User: The target is the DUF4240 domain-containing protein from Amycolatopsis sp. FDAARGOS 1241.

Target sequence: MLPVTDEDPAATRFWQLIDSARASGGSAAELLAGRPRDEIVAARHTLDGLLATAHRSTLWAAACLVNGGCSDDGFDYFRGWLLTQGRTVFEAAIADPDSLADVPAVRAAAAGGGELECEDVLYLATTAHLTATGEPLLAGGLLTRLPPLEPDFDVEDPDEVRERLPRLAELFES

Starting minibinder: KKLKEKIVIFKIMRRIARLQFYLEDVDELIKEHDHDDDDDDDDEFLEKLEKILFRMEDAMPQLKKLVKEYKKIKDDDDDDD

Co-folded model of the target and the binder:
């Protein structure tokens, strides 16, 4: 059995969809609605898997820092936003949330921009299926249940934030 | 319009599912609580319970907002008919 995971074609299509929406400034849901139904279903499963991968205490702490607090909804919206940034940003943030300091949208938010949130991407496949067929998407259900999440350090302690997320701390402490 | 209505209904149902997950978290917390332990275990149990209850309370405004949005869509549909 290979120790290295083969690239999943559904994941490749998902990231291509995200990249296409970003390049056009358009809606990923509208682009997906134009694809075969099987691809819409596969996108739902990919989306759920990526959101589960991003369900991490270290990323939650970064979301709290950059958005000034992070309810469960806020973290959902932050993870949605993270998906919109593309595969490279997503994978780097999973490996090390402090890498978000390199992301243009994060640097803009630190300089007085808006919050890093995107709710609509969470409904991407459902919206696409409704647009394409007029019917609800049954695959994937309503919501994936994930274990309760807690930060792996005290996000309200400035010394710990500087220690664990030094680059983000420097951007957002100004 | 009918698509906008279906999306809002999906959002409402999704938020109800999240509330159901919080209730399941409470059930699991109760099942894991060791009633034979000292006061420190009871304090930890209460702290965890309070966090779940706070999350449920925090979720209610968004659900209320979605219900209001659904009512507005239904009112607009009736006016257009």
């Amino acid at each position: 059995m290979l120790p290295v995971t083969d690239e999943d074609p559904a994941a490749t299509r998902f990231w291509q969809l995200i990249d296409s929406a970003r390049a056009s400034g358009g809606s990923a849901a509208e682009l997906l609605a134009g694809r075969p139904r099987d691809e819409i279903v596969a996108a739902r499963h990919t989306l759920d898997g990526l959101l589960a991968t991003a369900h991490r205490s270290t990323l939650w702490a970064a979301a709290c820092l950059v958005n000034g607090g992070c309810s469960d909804d806020g973290f959902d919206y932050f993870r949605g936003w993270l998906l919109t940034q593309g595969r490279t940003v997503f994978e780097a943030a999973i490996a090390d949330p402090d890498s978000l300091a390199d992301v243009p949208a994060v640097r803009a938010a630190a300089a007085g921009g808006g919050e890093l949130e995107c709710e609509d991407v969470l409904y991407l496949a459902t919206t696409a299926h409704l647009t394409a067929t007029g019917e609800p998407l049954l695959a994937g259900g309503l919501l994936t249940r994930l274990p309760p999440l807690e930060p792996d350090f005290d996000v309200e302690d400035p010394d710990e934030v500087r220690e664990r997320l030094p680059r983000l701390a420097e951007l957002f402490e100004s | 319009k009918k698509l906008k209505e279906k999306i809002v209904i999906f959002k409402i149902m999704r938020r109800i599912a999240r509330l159901q997950f919080y209730l399941e978290d409470v059930d699991e917390l109760i099942k894991e609580h060791d009633h034979d332990d000292d006061d420190d275990d009871d304090d930890e149990f209460l702290e965890k319970l309070e966090k779940i209850l706070f999350r449920m309370e925090d979720a209610m405004p968004q659900l209320k907002k979605l219900v209001k949005e659904y009512k507005k869509i239904k009112d607009d549909d009736d006016d257009d008919d």

Expert: All structures here are computed, so every effect on binding is a prediction, not a measurement.

User: Binder Lys6 touches target Leu130 and hydrogen-bonds to Gly134's backbone, Lys11 rests on target Tyr123, and Glu24 pairs with target Arg145. Do p.Lys6Arg, p.Lys11Leu and p.Glu24Asn strengthen or weaken the complex?

Expert: They are predicted to weaken it greatly. No reliable binding pose emerges, so contacts cannot explain why.

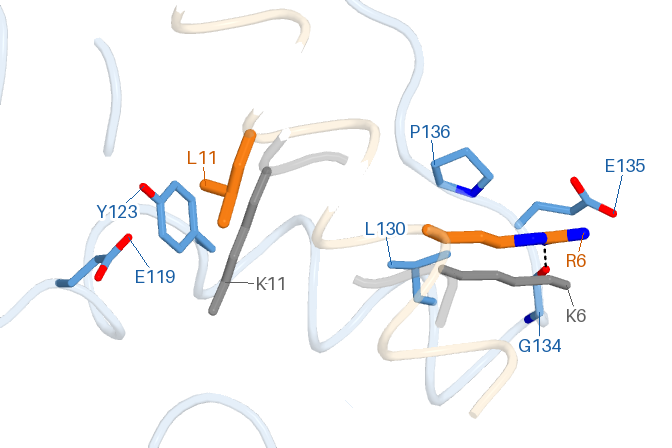
Substitutions p.Lys6Arg and p.Lys11Leu near target Tyr123, Leu130 and Gly134, with old side chains gray, new ones orange and target residues blue. Only one of the repeated predictions is pictured each time, with dashes for its possible hydrogen bonds; only those that persist from model to model count as bonds in the text.

User: Binder Met13 touches target Leu142, while Arg18 meets target Asp76 and Leu143. Should I expect p.Met13Tyr with p.Arg18Phe to boost binding?

Expert: No, expect a steep decline. The design has no dependable pose, though removing the charge opposite target Asp76 may contribute.

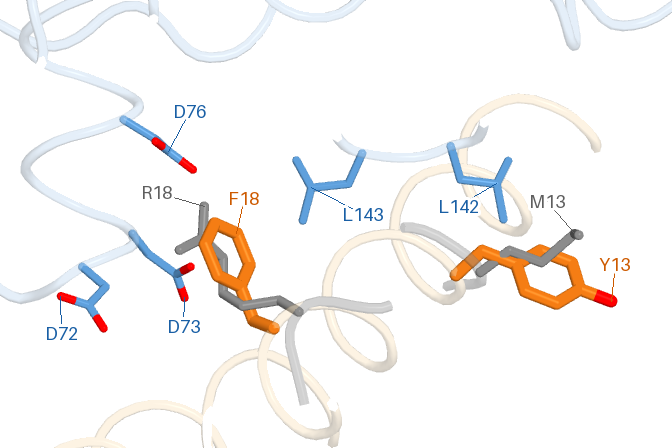
Substitutions p.Met13Tyr and p.Arg18Phe near target Asp76, Leu142 and Leu143.

User: Binder Phe10 lies against target Tyr123, Thr126 and Leu142, while Arg18 and Asp25 pair with target Asp76 and Arg145, respectively. Is the p.Phe10Leu, p.Arg18Gln, p.Asp25Val design a poorer binder than the parent sequence?

Expert: Yes, a far poorer one in the predictions, with its placement uncertain. Lost charge pairing is plausible, but no substitution is isolated.

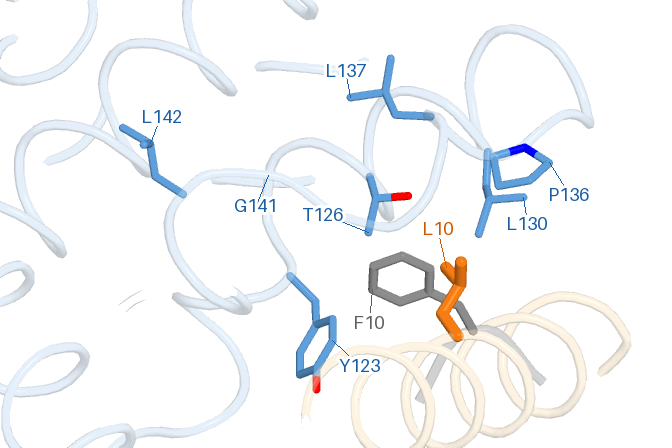
Substitution p.Phe10Leu near target Tyr123, Thr126 and Leu142.

User: Binder Lys6 contacts target Leu130 and Gly134, and Ala17 touches target Leu142. Do p.Lys6Gln and p.Ala17Val strengthen or weaken the complex?

Expert: Neither, as modeled, so the parent sequence stays. Gln6 still touches target Leu130, and Val17 meets target Leu143. The lost hydrogen bond to target Gly134 seems dispensable here.

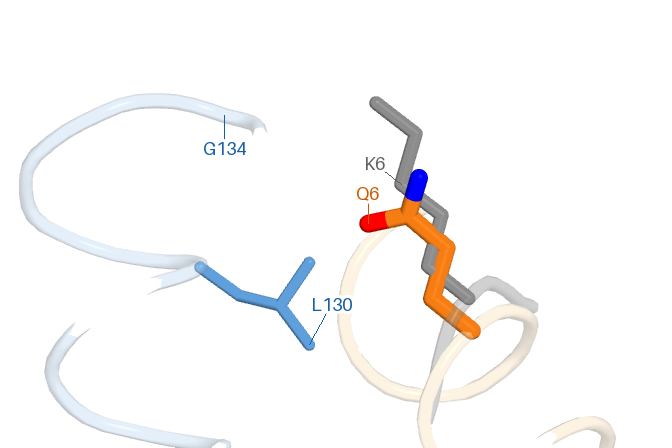
Substitution p.Lys6Gln near target Leu130 and Gly134.

User: Binder Lys11 rests on target Tyr123, and Glu24 pairs with target Arg145. Should I expect a boost from p.Lys11Phe with p.Glu24Val?

Expert: No, expect a large drop, with no trustworthy pose to interpret. The first design also removes both charges, suggesting that at least one matters.

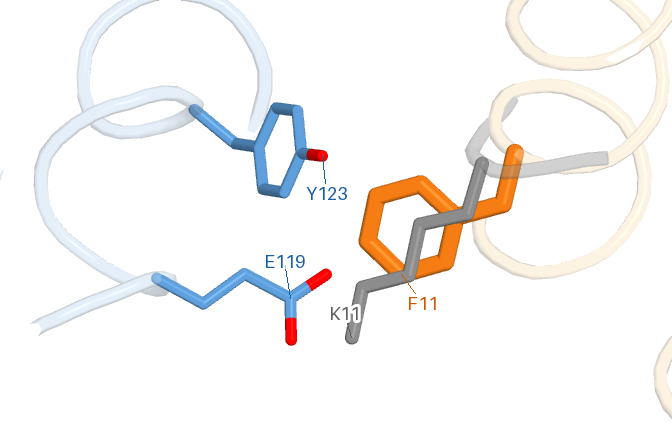
Substitution p.Lys11Phe near target Glu119 and Tyr123.

User: Binder Leu3 touches target Leu130, while Arg15 forms salt bridges with target Asp73 and Glu119 and hydrogen-bonds to Tyr77. Is the p.Leu3Gln, p.Arg15Tyr design a poorer binder?

Expert: Yes, it is predicted to be poorer. Gln3 keeps target Leu130, while Tyr15 touches and hydrogen-bonds to target Asp73. A polar side chain against leucine may be costly, as may the lost salt bridges.

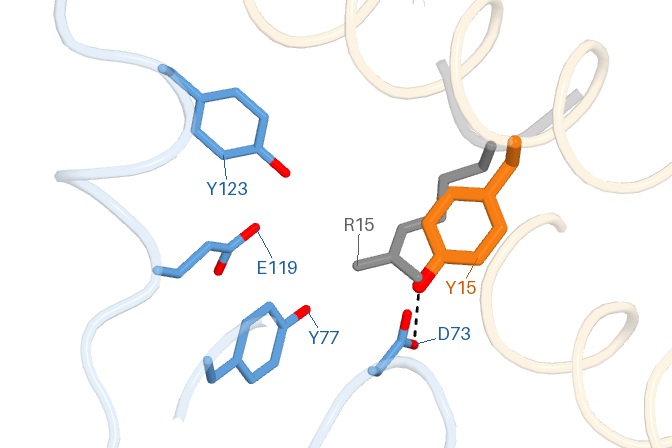
Substitution p.Arg15Tyr near target Asp73, Tyr77 and Glu119.

User: Binder Arg14 lies against target Tyr123 and Leu143, and Glu24 pairs with target Arg145. Do p.Arg14Glu and p.Glu24Ala strengthen or weaken the complex?

Expert: They weaken the modeled complex. Glu14 hydrogen-bonds to target Tyr123 but leaves Leu143, and Ala24 hardly reaches target Arg145. The missing salt bridge, or a new negative charge near the target's acidic residues, could be responsible.

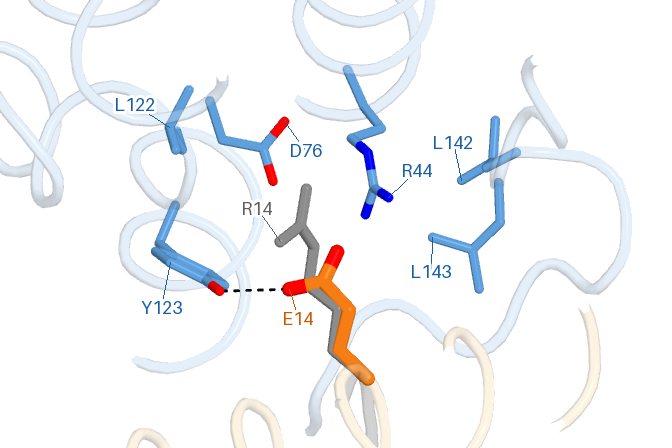
Substitution p.Arg14Glu near target Asp76, Tyr123 and Leu143.

User: Binder Ile7 touches target Thr127 and Leu130, and Phe21 covers target Leu143, Thr144 and Arg145. Should I expect p.Ile7Leu with p.Phe21Trp to boost binding?

Expert: No, expect little change, and neither carries forward. Leu7 loses target Thr127, while Trp21 covers the same loop and adds a backbone hydrogen bond with target Arg145. The loop apparently accommodates either aromatic.

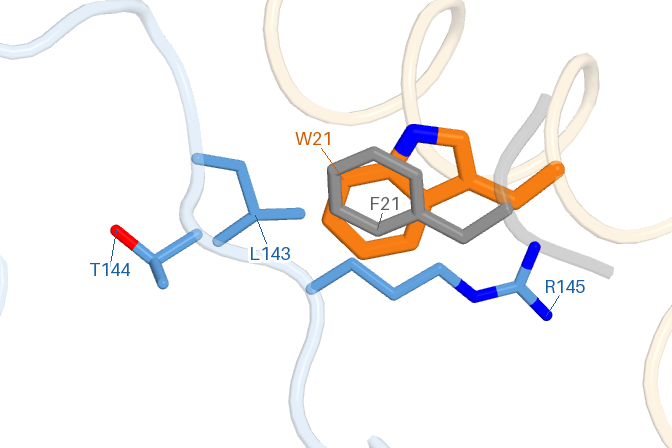
Substitution p.Phe21Trp near target Leu143, Thr144 and Arg145.

User: Binder Leu3 touches target Leu130, and Phe10 meets target Tyr123, Thr126 and Leu142. Is the p.Leu3Phe, p.Phe10Val design a poorer binder?

Expert: No, it is predicted to bind better and becomes the parent sequence. Phe3 spans target Thr127, Leu130 and Thr131, while Val10 keeps the old partners and adds target Pro136. Binder Lys6 gains target Glu135, and Met13 gains target Leu138. A broader side chain at position 3 and a smaller one at 10 may seat the helix better, though their effects cannot be separated.

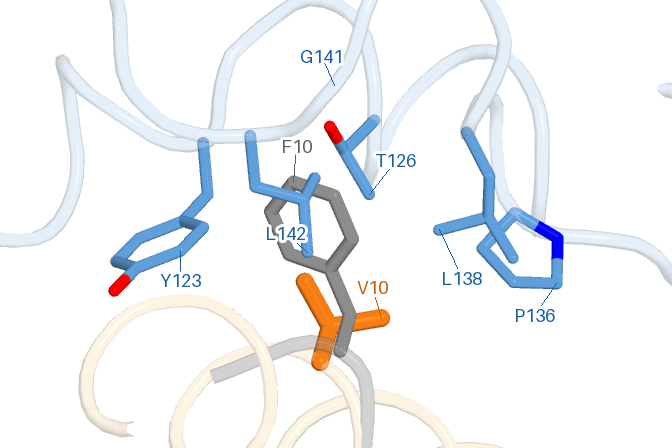
Substitution p.Phe10Val near target Tyr123, Thr126, Pro136 and Leu142.

User: On the binder's second helix, Arg55 pairs with target Asp72, while Ala59 and Met60 make no lasting contact. Do p.Arg55Lys, p.Ala59Gln and p.Met60Ile strengthen or weaken the complex?

Expert: They strengthen it in the predictions, and all join the parent sequence. Lys55 keeps the salt bridge, Gln59 hydrogen-bonds to target Asp73, and Ile60 stays off the interface. Glutamine's longer, polar reach may explain the gain, but it is not tested alone.

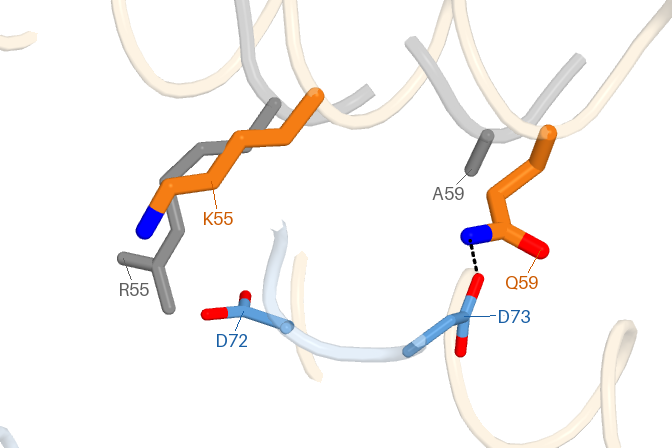
Substitutions p.Arg55Lys and p.Ala59Gln near target Asp72 and Asp73.

User: Binder Phe3 spans target Thr127, Leu130 and Thr131, and Phe21 covers target Leu143 through Arg145. Should I expect a boost from p.Phe3Tyr with p.Phe21Lys?

Expert: No, expect a sharp decline. Tyr3 retains only target Leu130, and Lys21 only target Arg145, which loses its salt bridges to binder Asp25 and Glu28. Reduced packing probably hurts, and lysine may repel the arginine.

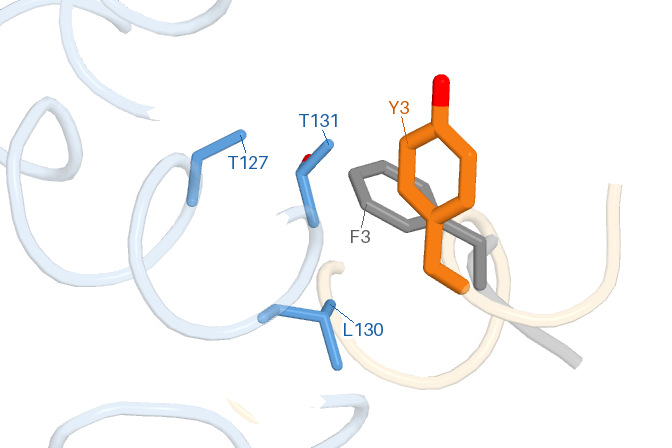
Substitution p.Phe3Tyr near target Thr127, Leu130 and Thr131.

User: Binder Ala17 grazes target Leu143, and Glu24 lies against and pairs with target Arg145. Is the p.Ala17Pro, p.Glu24Trp design a poorer binder?

Expert: Yes, much poorer, as computed. Pro17 touches target Leu143, Trp24 scarcely meets target Arg145, and binder Val10, Met13 and Arg18 lose packing against the target's Leu142–Leu143 stretch. Proline may distort the helix, compounding the lost salt bridge.

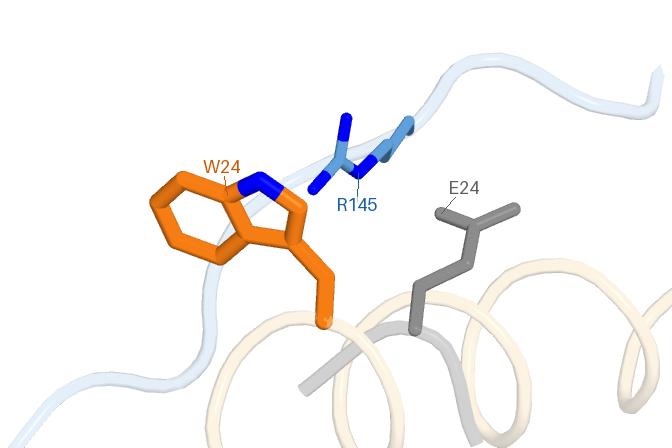
Substitution p.Glu24Trp near target Arg145.

User: Binder Arg15 pairs with target Asp73 and hydrogen-bonds to Tyr77, while binder Glu47 has no steady partner. Do p.Arg15His and p.Glu47Lys strengthen or weaken the complex?

Expert: Predicted binding is about level, so the parent sequence stays. His15 only brushes those partners, and Lys47 remains off the interface. Binder Arg18 and Gln62 add contacts with target Asp73, perhaps compensating.

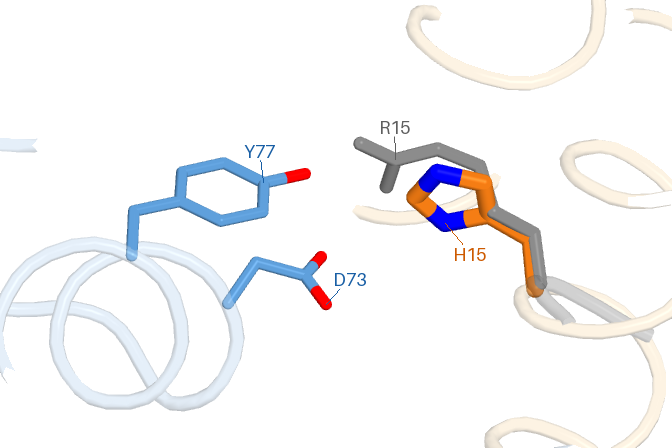
Substitution p.Arg15His near target Asp73 and Tyr77.

User: Binder Arg14 now pairs with target Asp76 and contacts Tyr123, Leu142 and Leu143. Binder Glu24 and Gln59 engage target Arg145 and Asp73, respectively. Should I expect p.Arg14Phe, p.Glu24Asp and p.Gln59Met to boost binding?

Expert: No, expect a decline. Phe14 nestles against target Leu122, Tyr123, Leu142 and Leu143 but cannot form a salt bridge. The shorter Asp24 loses its partner, and Met59 only skims target Asp73. Hydrophobic packing seemingly fails to replace these polar links.

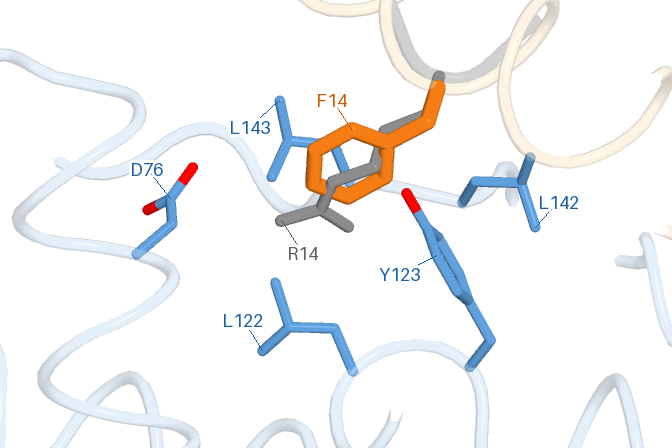
Substitution p.Arg14Phe near target Asp76, Leu122, Tyr123 and Leu142.

User: Binder Lys11 touches target Tyr123, Arg15 engages target Asp73 and Tyr77, and Phe21 covers target Leu143 through Arg145. Is the p.Lys11Arg, p.Arg15Ala, p.Phe21Gly design a poorer binder?

Expert: Yes, predicted binding is far poorer. Arg11 pairs with target Asp120, Ala15 and Gly21 largely disengage, and the binder shifts, moving Phe3 onto target Ser27, Ala29 and Glu30. Trading an aromatic anchor for flexible glycine may contribute.

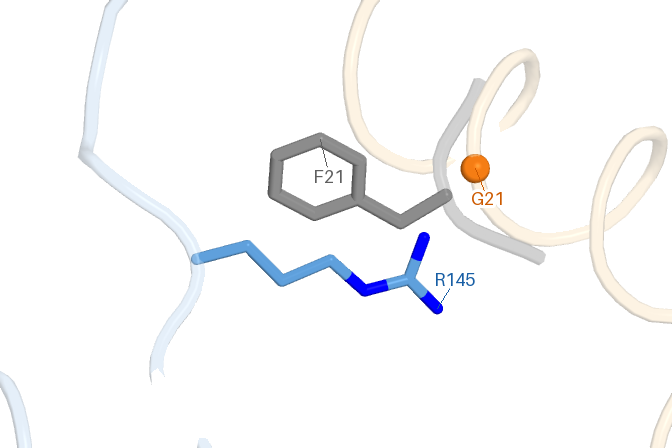
Substitution p.Phe21Gly near target Arg145, with the old binder overlaid on the new pose.

User: Which design is best overall, and what does this target want?

Expert: The best predicted binder carries p.Leu3Phe, p.Phe10Val, p.Arg55Lys, p.Ala59Gln and p.Met60Ile: KKFKEKIVIVKIMRRIARLQFYLEDVDELIKEHDHDDDDDDDDEFLEKLEKILFKMEDQIPQLKKLVKEYKKIKDDDDDDD

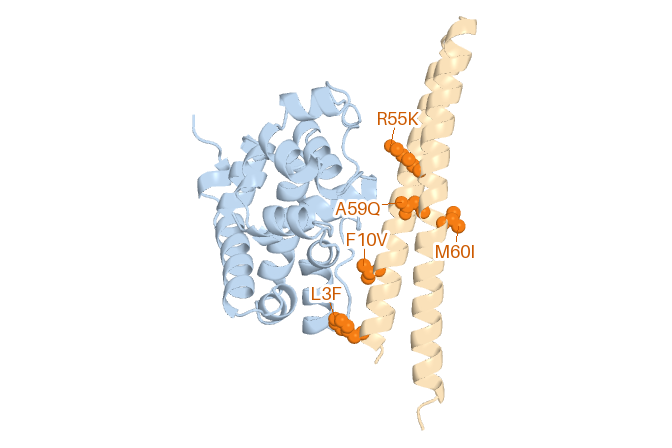
The whole final complex, with the target pale blue, the binder pale orange and side chains that differ from the start as orange spheres.

The predictions favor hydrophobic side chains along the binder's first helix: Phe3 and Ile7 against target Thr127 and Leu130, compact Val10 and Met13 against target Leu142, and an aromatic at 21 over target Leu143 through Arg145.

They also favor complementary polar groups. Binder Arg14, Arg18, Lys55 and Gln59 face target Asp72, Asp73 and Asp76, while binder Glu24, Asp25 and Glu28 surround target Arg145. Binder positions 6 and 15 tolerate some change.

The predictions argue against proline or glycine in the first helix, polar replacements at 3 or 21, and replacing binder Lys11, Arg14, Arg18 or Glu24. Because the substitutions always come in groups, each of these preferences remains an inference.